Antibody recognition of a fungal inhibitor I9 domain

The target is the inhibitor I9 domain of subtilisin-like protease 3 from Arthroderma benhamiae. Its site combines a helical face with neighboring strands, where hydrophobic side chains lie among charged ones. The binder is an antibody Fv, numbered sequentially along each chain. All structures and binding outcomes here are computed, and none has been measured.

Target sequence: SYIVVMKDGVTAEDFDSHISSVAATHSLNKAKRGSETVGHKDSFNINGWRAYNGHFDEATIESILKDDKVNYVEHDRVVKLA

Starting antibody: VH: QVQLQESGPGLVAPSQSLSITCTVSGFSLTDYYVNWVRQPPGKGLEWLGMIDYDGDTYYNSALKSRLSISKDNSKSQVFLKMNSLHTDDTARYYCARKSLLILNYWGQGTTLTVSS VL: DIVLTQSPASLSASVGETVTITCRASGNAYKLLAWYQQKQGKSPQLLVYYVNRLADGVPSRFSGSGSGTQYSLKINSLQPEDFGSYYCQHSELSSATFGGGTKLEIK

Co-folded model of the target and the binder:
């Protein structure tokens, strides 16, 4: 699971548009690969800090990182089972 | 803990083939890409190629005709093979795990010397 | 494939100085630019990722910057343990490439 953090100053409209674009990209990649990933899960807005989490493949992560409204992506702090 | 460890023959004659094994632990090869990188003595890092979690492979275009990467998910092993060795292939060979488009865990590397 | 050109190839500096290493990409790297530090006889270690984000445990005297085709790594108040080689790296889904490296020597 990953957390995607948006740049400062990203509006609610830009955030929603970005999430919609990611959902479309995820669905396309899921269909191509037969992936079981769920995609976007939750969104967060804390005093203008905007972020979301989800389970994406590397192709979707590349698309997310190339979006100029995205600040960074990290592993959500949920540890994979050994 | 995430670990990668390379093992190889150490010394090989020119024109022969190289086979190096990367044994991983602490993660599944079905979840992460593994990359191969080499470093000739006193020189910089050269990306060789990688294998994705589905087993698709990607190679440095300059070396593609001589390289083959494969893996065995059940044994947690990734294999690098290189044909038609030349003395210029003398280098330290690393495997590294790719996540979020970065190489965040590296093995210790194994040295290959190509010499008659 | 994107080609990365690092400069300088080698650099000598005194403890306490500020140094900057540059990395020029042949095309837009789209934030997918990382820096690695390699000390003599050791494996490379991630230093900076996504242009300007520090890896865990990396001192704040390191900073990355840049966009498009121009990127840099800055080391403020150089320390003796900063001696070694530095590599920029661009990674995409199906490819990766390293810069030629910069050897940082302490005067």
């Amino acid at each position: 699971s990953y957390i995607v953090v948006m740049k400062d100053g990203v509006t609610a409209e830009d955030f929603d548009s970005h999430i919609s674009s990611v959902a479309a990209t995820h669905s396309l990649n899921k269909a191509k690969r037969g992936s079981e990933t769920v995609g976007h899960k939750d969104s967060f807005n804390i005093n203008g800090w905007r972020a979301y989490n989800g389970h994406f493949d590397e192709a979707t992560i590349e698309s997310i990182l190339k979006d100029d409204k995205v600040n960074y992506v990290e592993h959500d702090r949920v540890v994979k089972l050994a | 803990q995430v670990q990668l460890q390379e093992s190889g023959p150490g010394l090989v004659a020119p024109s022969q083939s190289l086979s190096i094994t990367c044994t991983v632990s602490g993660f599944s090869l079905t979840d992460y890409y593994v990359n191969w990188v080499r470093q000739p003595p006193g020189k910089g890092l050269e990306w060789l190629g990688m294998i994705d979690y589905d087993g698709d492979t990607y190679y440095n275009s300059a070396l593609k005709s001589r390289l083959s990467i494969s893996k065995d998910n059940s044994k947690s092993q990734v294999f690098l093979k290189m044909n038609s060795l030349h003395t210029d292939d003398t280098a330290r060979y690393y495997c590294a795990r790719k996540s979020l488009l970065i190489l965040n865990y590296w093995g210790q590397g194994t040295t290959l010397t190509v010499s008659s | 494939d994107i080609v990365l050109t690092q400069s300088p190839a080698s650099l000598s500096a005194s403890v306490g100085e500020t140094v900057t290493i540059t990395c020029r990409a042949s095309g837009n790297a789209y934030k997918l630019l990382a820096w690695y530090q390699q000390k003599q006889g050791k494996s490379p270690q991630l230093l900076v990722y996504y242009v300007n984000r520090l890896a865990d445990g990396v001192p704040s005297r390191f900073s990355g910057s840049g966009s498009g085709t121009q990127y840099s790594l800055k080391i403020n108040s150089l320390q003796p343990e900063d001696f070694g080689s530095y590599y920029c790296q661009h990674s995409e889904l199906s490819s990766a490439t390293f810069g030629g490296g910069t050897k940082l020597e302490i005067k």

At the start, heavy-chain CDR-H3 reaches between the target's E58–K66 helical stretch and its Y72–H75 strand. The light chain covers L65, K66 and part of that strand, while CDR-H2 meets R33. Residues without a heavy-chain or light-chain label belong to the target.

1. Should light-chain Y30Q be adopted, the target is predicted to be held about as tightly as before. Glutamine rests against K66 as the CDR-L1 tyrosine does, while heavy-chain L100 loses touch with H75. The lysine apparently needs no aromatic partner. The starting antibody remains the best design so far.

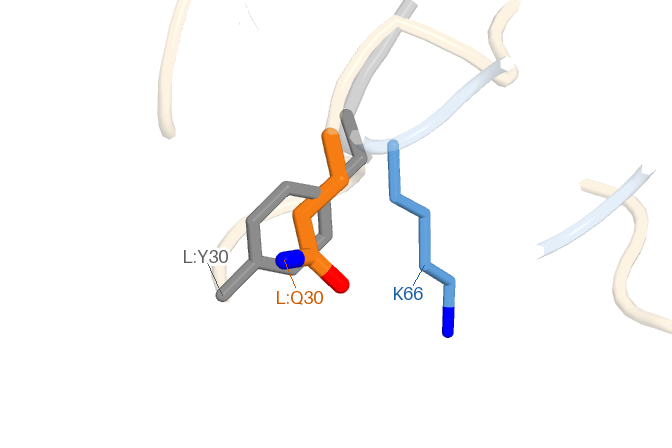
Light-chain Y30Q beside K66, with the old side chain gray, the new one orange and target residues blue. Each close-up shows one of several predicted models, with close polar atoms joined by dashes; only those that persist from model to model count as bonds in the text.

2. Heavy-chain D31P + light-chain Y50L is evaluated for its effect on binding, and the computed call is unfavorable. The CDR-H1 aspartate has no steady target contact, whereas the CDR-L2 tyrosine lies against L65, Y72 and V73. The variant cannot be placed reliably on the target. Proline may strain its loop, or leucine may fit the strand poorly, and neither is kept.

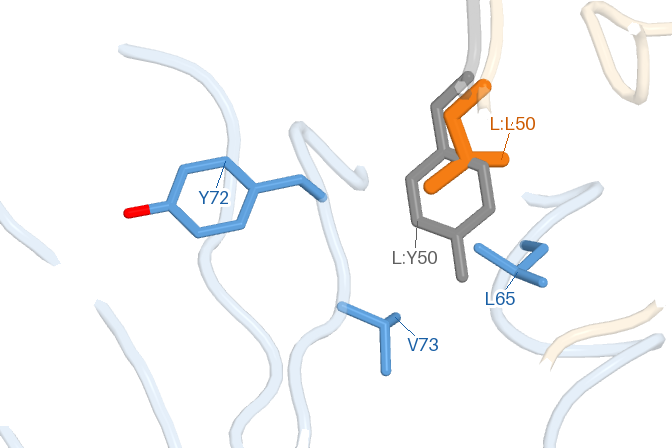
Light-chain Y50L with target L65, Y72 and V73.

3. The light-chain Y30Q + L32R variant's predicted grip is looser than before. The original CDR-L1 residues both touch K66, and the leucine also meets L65, but the variant's placement is uncertain. Since the glutamine is tolerated alone, suspicion falls on arginine, which would bring positive charge beside a leucine and a lysine. The pair is dropped.

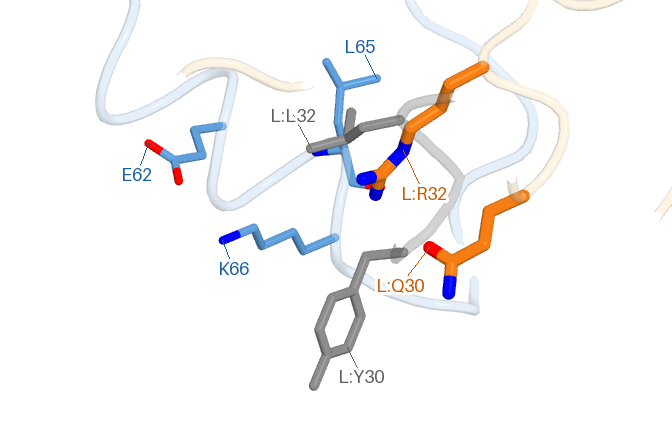
Light-chain Y30Q + L32R with target E62, L65 and K66.

4. With heavy-chain Y33A + L100I, the target is expected to be held more weakly. The CDR-H1 tyrosine leans on E58. The CDR-H3 leucine nestles among Y2, I61, V73, E74 and H75, with a backbone hydrogen bond to E58. No dependable arrangement emerges for the variant. Alanine removes contact surface, and isoleucine branches closer to the backbone than leucine, so either could spoil the fit. Both are set aside.

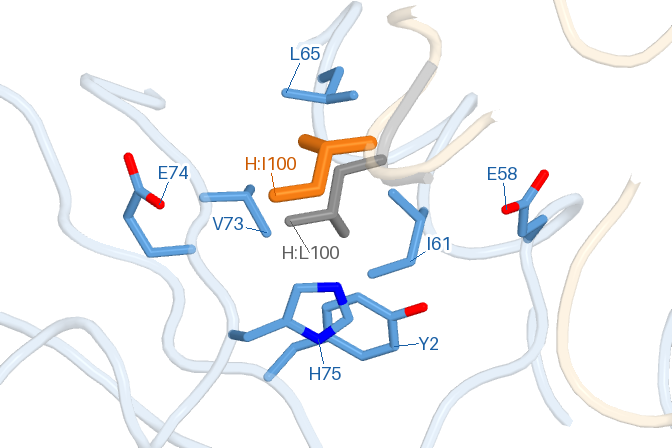
Heavy-chain L100I with target Y2, E58, I61, V73, E74 and H75.

5. For heavy-chain L101R + light-chain E92K, the predicted effect on binding is unfavorable. The CDR-H3 leucine touches E62, and the CDR-L3 glutamate sits close to that same negative charge. Positive side chains might seem complementary, yet the variant finds no convincing position. They could repel each other or nearby K66, though no contacts are available to show this. Neither is retained.

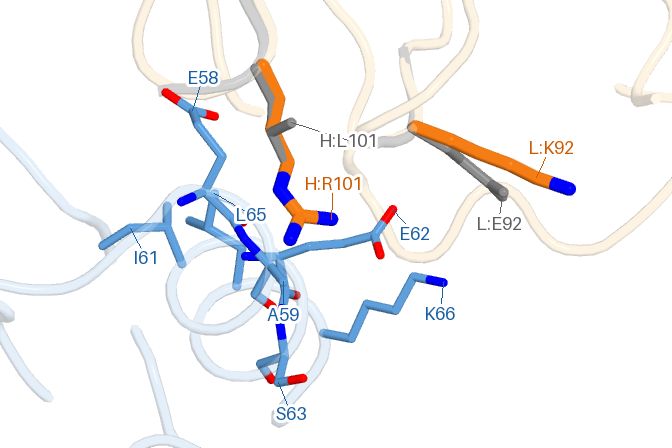
Heavy-chain L101R + light-chain E92K laid onto the earlier design's pose, with target E58, E62, L65 and K66.

6. The heavy-chain L101G + light-chain L93I variant's modelled grip is looser than that of the best design so far. Heavy-chain L101 covers E62, while light-chain L93 in CDR-L3 touches E58 and A59 and bonds to E62 through its backbone. How the variant would sit is unresolved. Removing one side chain and reshaping the other may weaken the fit along the helix. The starting antibody stands.

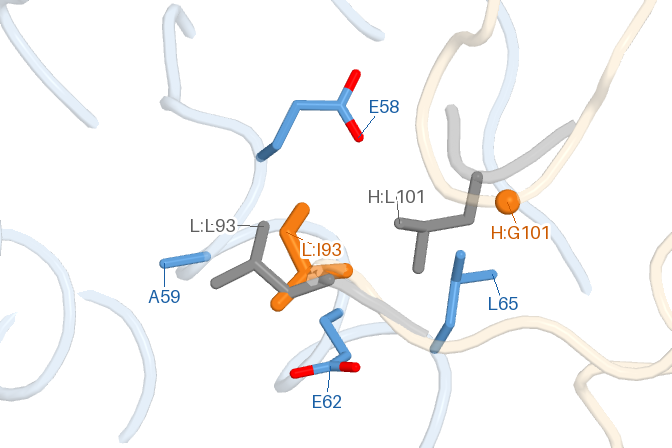
Heavy-chain L101G + light-chain L93I laid onto the earlier design's pose, with target E58, A59, E62 and L65.

7. Should light-chain Y50Q be adopted, the target is predicted to be held far more tightly. Glutamine keeps the tyrosine's contacts with L65 and V73, gives up Y72, and forms a hydrogen bond to the V73 backbone. Heavy-chain Y53 also gains contact with D57. A flexible amide plausibly suits this strand because it can both lie against hydrophobic neighbors and satisfy a backbone polar group, which the leucine of design 2 cannot do. This becomes the best design so far.

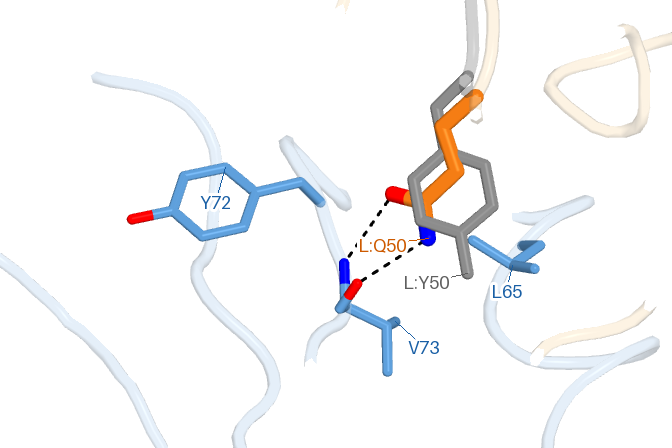
Light-chain Y50Q with target L65, Y72 and V73.

8. Light-chain K31W + R53G is evaluated, and the computed call on binding is strongly unfavorable. The CDR-L1 lysine now runs along L65 and N71 and bonds to the N71 backbone, while the CDR-L2 arginine rests on Y72. The variant has no trustworthy placement. Tryptophan may be too bulky, and glycine leaves no side chain to cover Y72, but their effects cannot be separated. The pair is discarded.

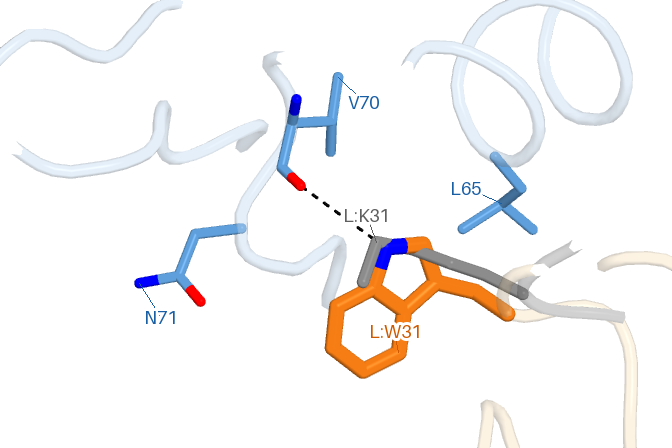
Light-chain K31W with target L65, V70 and N71.

9. The light-chain Y30D variant's predicted grip is about the same as before. The short aspartate only grazes K66, despite its opposite charge. Meanwhile, heavy-chain L101 reaches L65, and light-chain K31 gains hydrogen bonds to the backbones of L65 and D67. Together with design 1, this suggests a permissive position. The tyrosine stays.

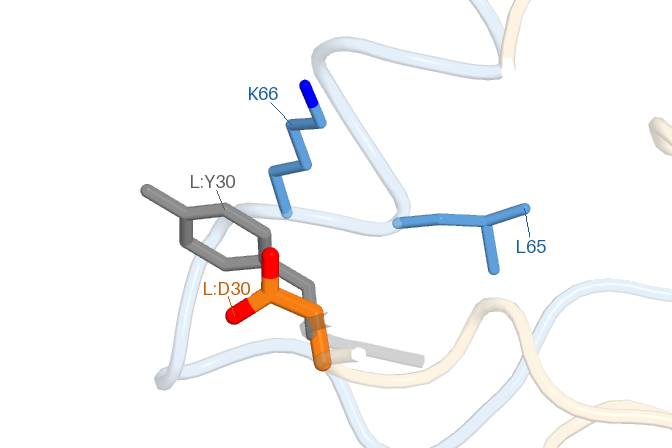
Light-chain Y30D with target L65 and K66.

10. With heavy-chain D54Y + S99R, the target is expected to be held more tightly. In CDR-H2, a salt bridge to R33 gives way to a tyrosine lying against that arginine. In CDR-H3, a serine hydrogen bond to H75 gives way to an arginine resting on the histidine. Both larger side chains may offer broader contact, as aromatic rings and guanidinium groups often associate well. Neither can be credited alone, and the pair enters the best design so far.

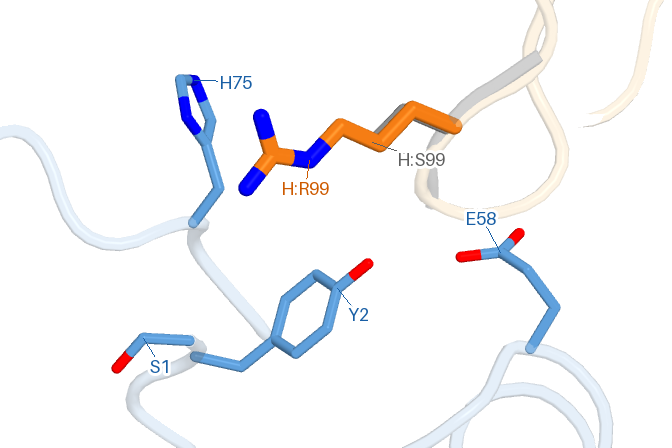
Heavy-chain S99R with target S1, Y2, E58 and H75.

11. For heavy-chain Y53N + light-chain R53L, the computed effect on binding is neutral. The CDR-H2 tyrosine's hydrogen bond to the E58 backbone disappears, and asparagine finds no lasting partner. Leucine keeps the arginine's contact with Y72 but cannot form its salt bridge to E74. The contacts do not explain why these losses cost so little. Neither replacement is carried forward.

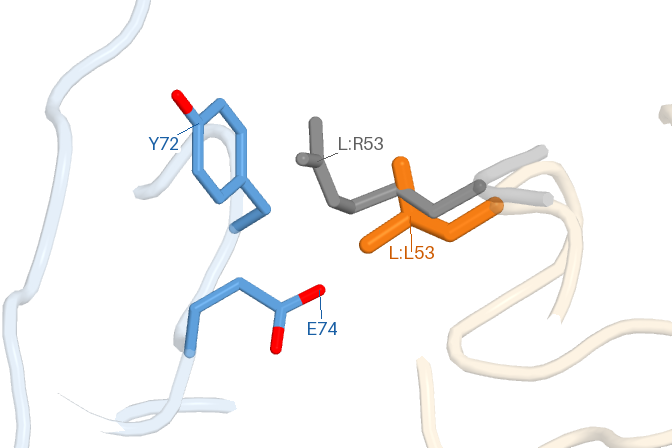
Light-chain R53L with target Y72 and E74.

12. The heavy-chain Y58E + L101M variant's predicted grip is tighter than before. Heavy-chain position 58, in CDR-H2, makes no steady contact with either side chain. Methionine keeps the leucine's contact with E62 and lies against the target's E58, in place of a backbone hydrogen bond to it. Its flexible chain may follow the helix better, although an indirect contribution from the new glutamate is also possible. Both join the best design so far.

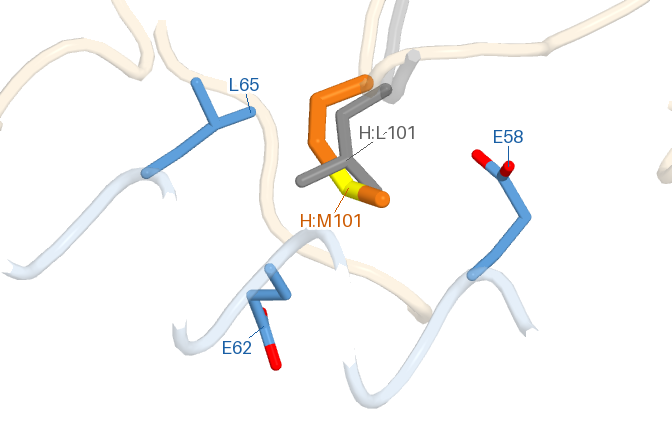
Heavy-chain L101M with target E58, E62 and L65.

13. Should light-chain K31S + R53L be adopted, the target is predicted to be held more weakly. Lysine lies along L65 and N71 and is hydrogen-bonded to both their backbones, whereas serine merely brushes L65. Leucine again keeps Y72 and loses the E74 salt bridge. Its tolerance in design 11 points toward the shortened lysine as the cause, though that design has a different background and partner replacement. Both are left out.

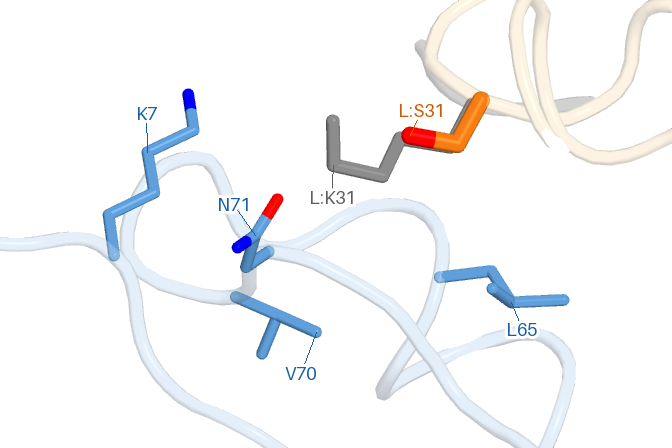
Light-chain K31S with target K7, L65, V70 and N71.

14. Light-chain R53F is evaluated, and the computed call on binding is unfavorable. Phenylalanine retains Y72 but forfeits the E74 salt bridge, and light-chain K31 no longer lies against N71. A new hydrogen bond from heavy-chain R99 to H75 and a salt bridge from light-chain D56 to K80 do not compensate. Because design 11 also lacks the E74 bridge, the rigid ring's disturbance of its neighbors may be part of the cost. Arginine stays.

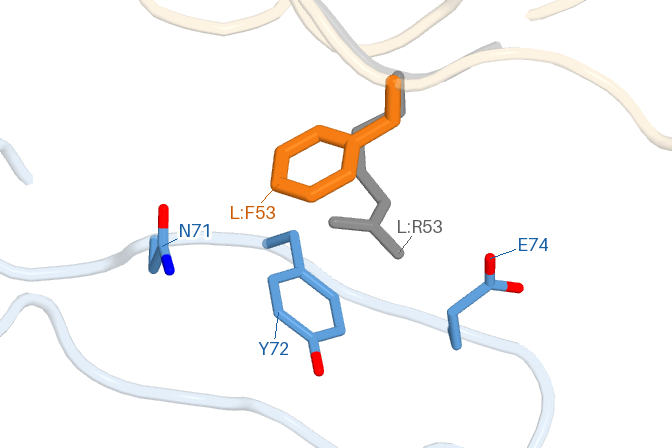
Light-chain R53F with target N71, Y72 and E74.

15. The heavy-chain R99S + L100Y variant's modelled grip is looser than before. Serine only skims E58 and H75, where arginine rests on H75. Tyrosine keeps Y2 and the backbone bond to E58, but trades V73 and E74 for H75. Other heavy-chain contacts with E58 appear, while light-chain Y49 no longer lies against E74 and light-chain E92 parts from E62 and its salt-bridge partner K66. The interface seems to shift at the light chain's expense, and the pair is not kept.

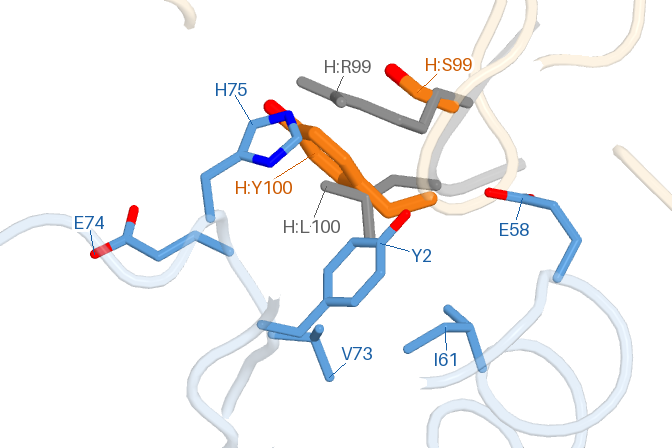
Heavy-chain R99S + L100Y with target Y2, E58, I61, V73, E74 and H75.

16. With heavy-chain L100Y alone, the target is expected to be held more weakly. Tyrosine preserves the contacts with Y2 and E74 and the backbone bond to E58, and it adds hydrogen bonding to the side chain and backbone of H75. As in design 15, however, V73 is lost. Leucine's hydrophobic fit there appears to be worth more than the added polar bonds, and leucine remains.

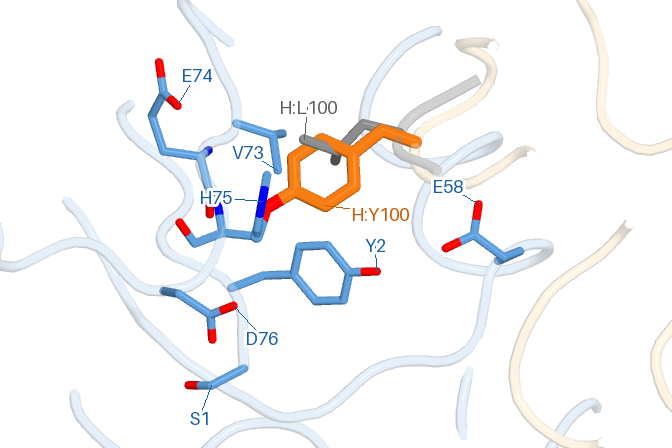
Heavy-chain L100Y with target Y2, E58, V73, E74 and H75.

The best design overall is design 12, carrying heavy-chain D54Y + Y58E + S99R + L101M and light-chain Y50Q. It is predicted to bind far better than the starting antibody, with moderate confidence in the modelled interface.

Final antibody: VH: QVQLQESGPGLVAPSQSLSITCTVSGFSLTDYYVNWVRQPPGKGLEWLGMIDYYGDTEYNSALKSRLSISKDNSKSQVFLKMNSLHTDDTARYYCARKRLMILNYWGQGTTLTVSS VL: DIVLTQSPASLSASVGETVTITCRASGNAYKLLAWYQQKQGKSPQLLVYQVNRLADGVPSRFSGSGSGTQYSLKINSLQPEDFGSYYCQHSELSSATFGGGTKLEIK

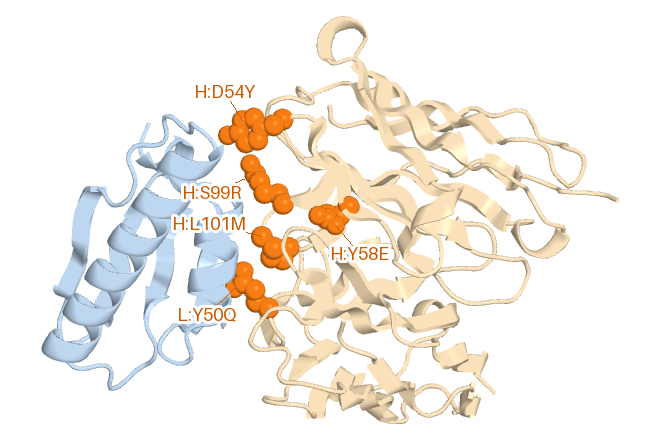
The whole final complex, with the target pale blue, the binder pale orange and side chains that differ from the start shown as orange spheres.

For this target, the predictions favor a hydrophobic fit around V73 and L65, combined with hydrogen bonds to the neighboring backbone. Heavy-chain position 100 suits leucine, reaching Y2, V73 and E74. Light-chain position 50 suits glutamine bonded to the V73 backbone, the clearest single gain. The light chain also appears best served by a long lysine at 31 for L65 and N71, leucine at 32 for L65 and K66, and arginine at 53 for Y72 and E74, while position 30 tolerates varied chemistry.

On the heavy chain, the predictions favor tyrosine at 54 against R33 together with arginine at 99 against H75, with heavy-chain D52 and D56 supplying salt bridges to R33. Flexible methionine at 101 against the helix's E58 and E62 is favored in company with the heavy-chain Y58E replacement. The predictions argue against tyrosine at heavy-chain 100 and phenylalanine at light-chain 53. Less certainly, since the evidence comes from pairs, they also discourage replacing light-chain K31 and crowding positive charge around E62, L65 and K66.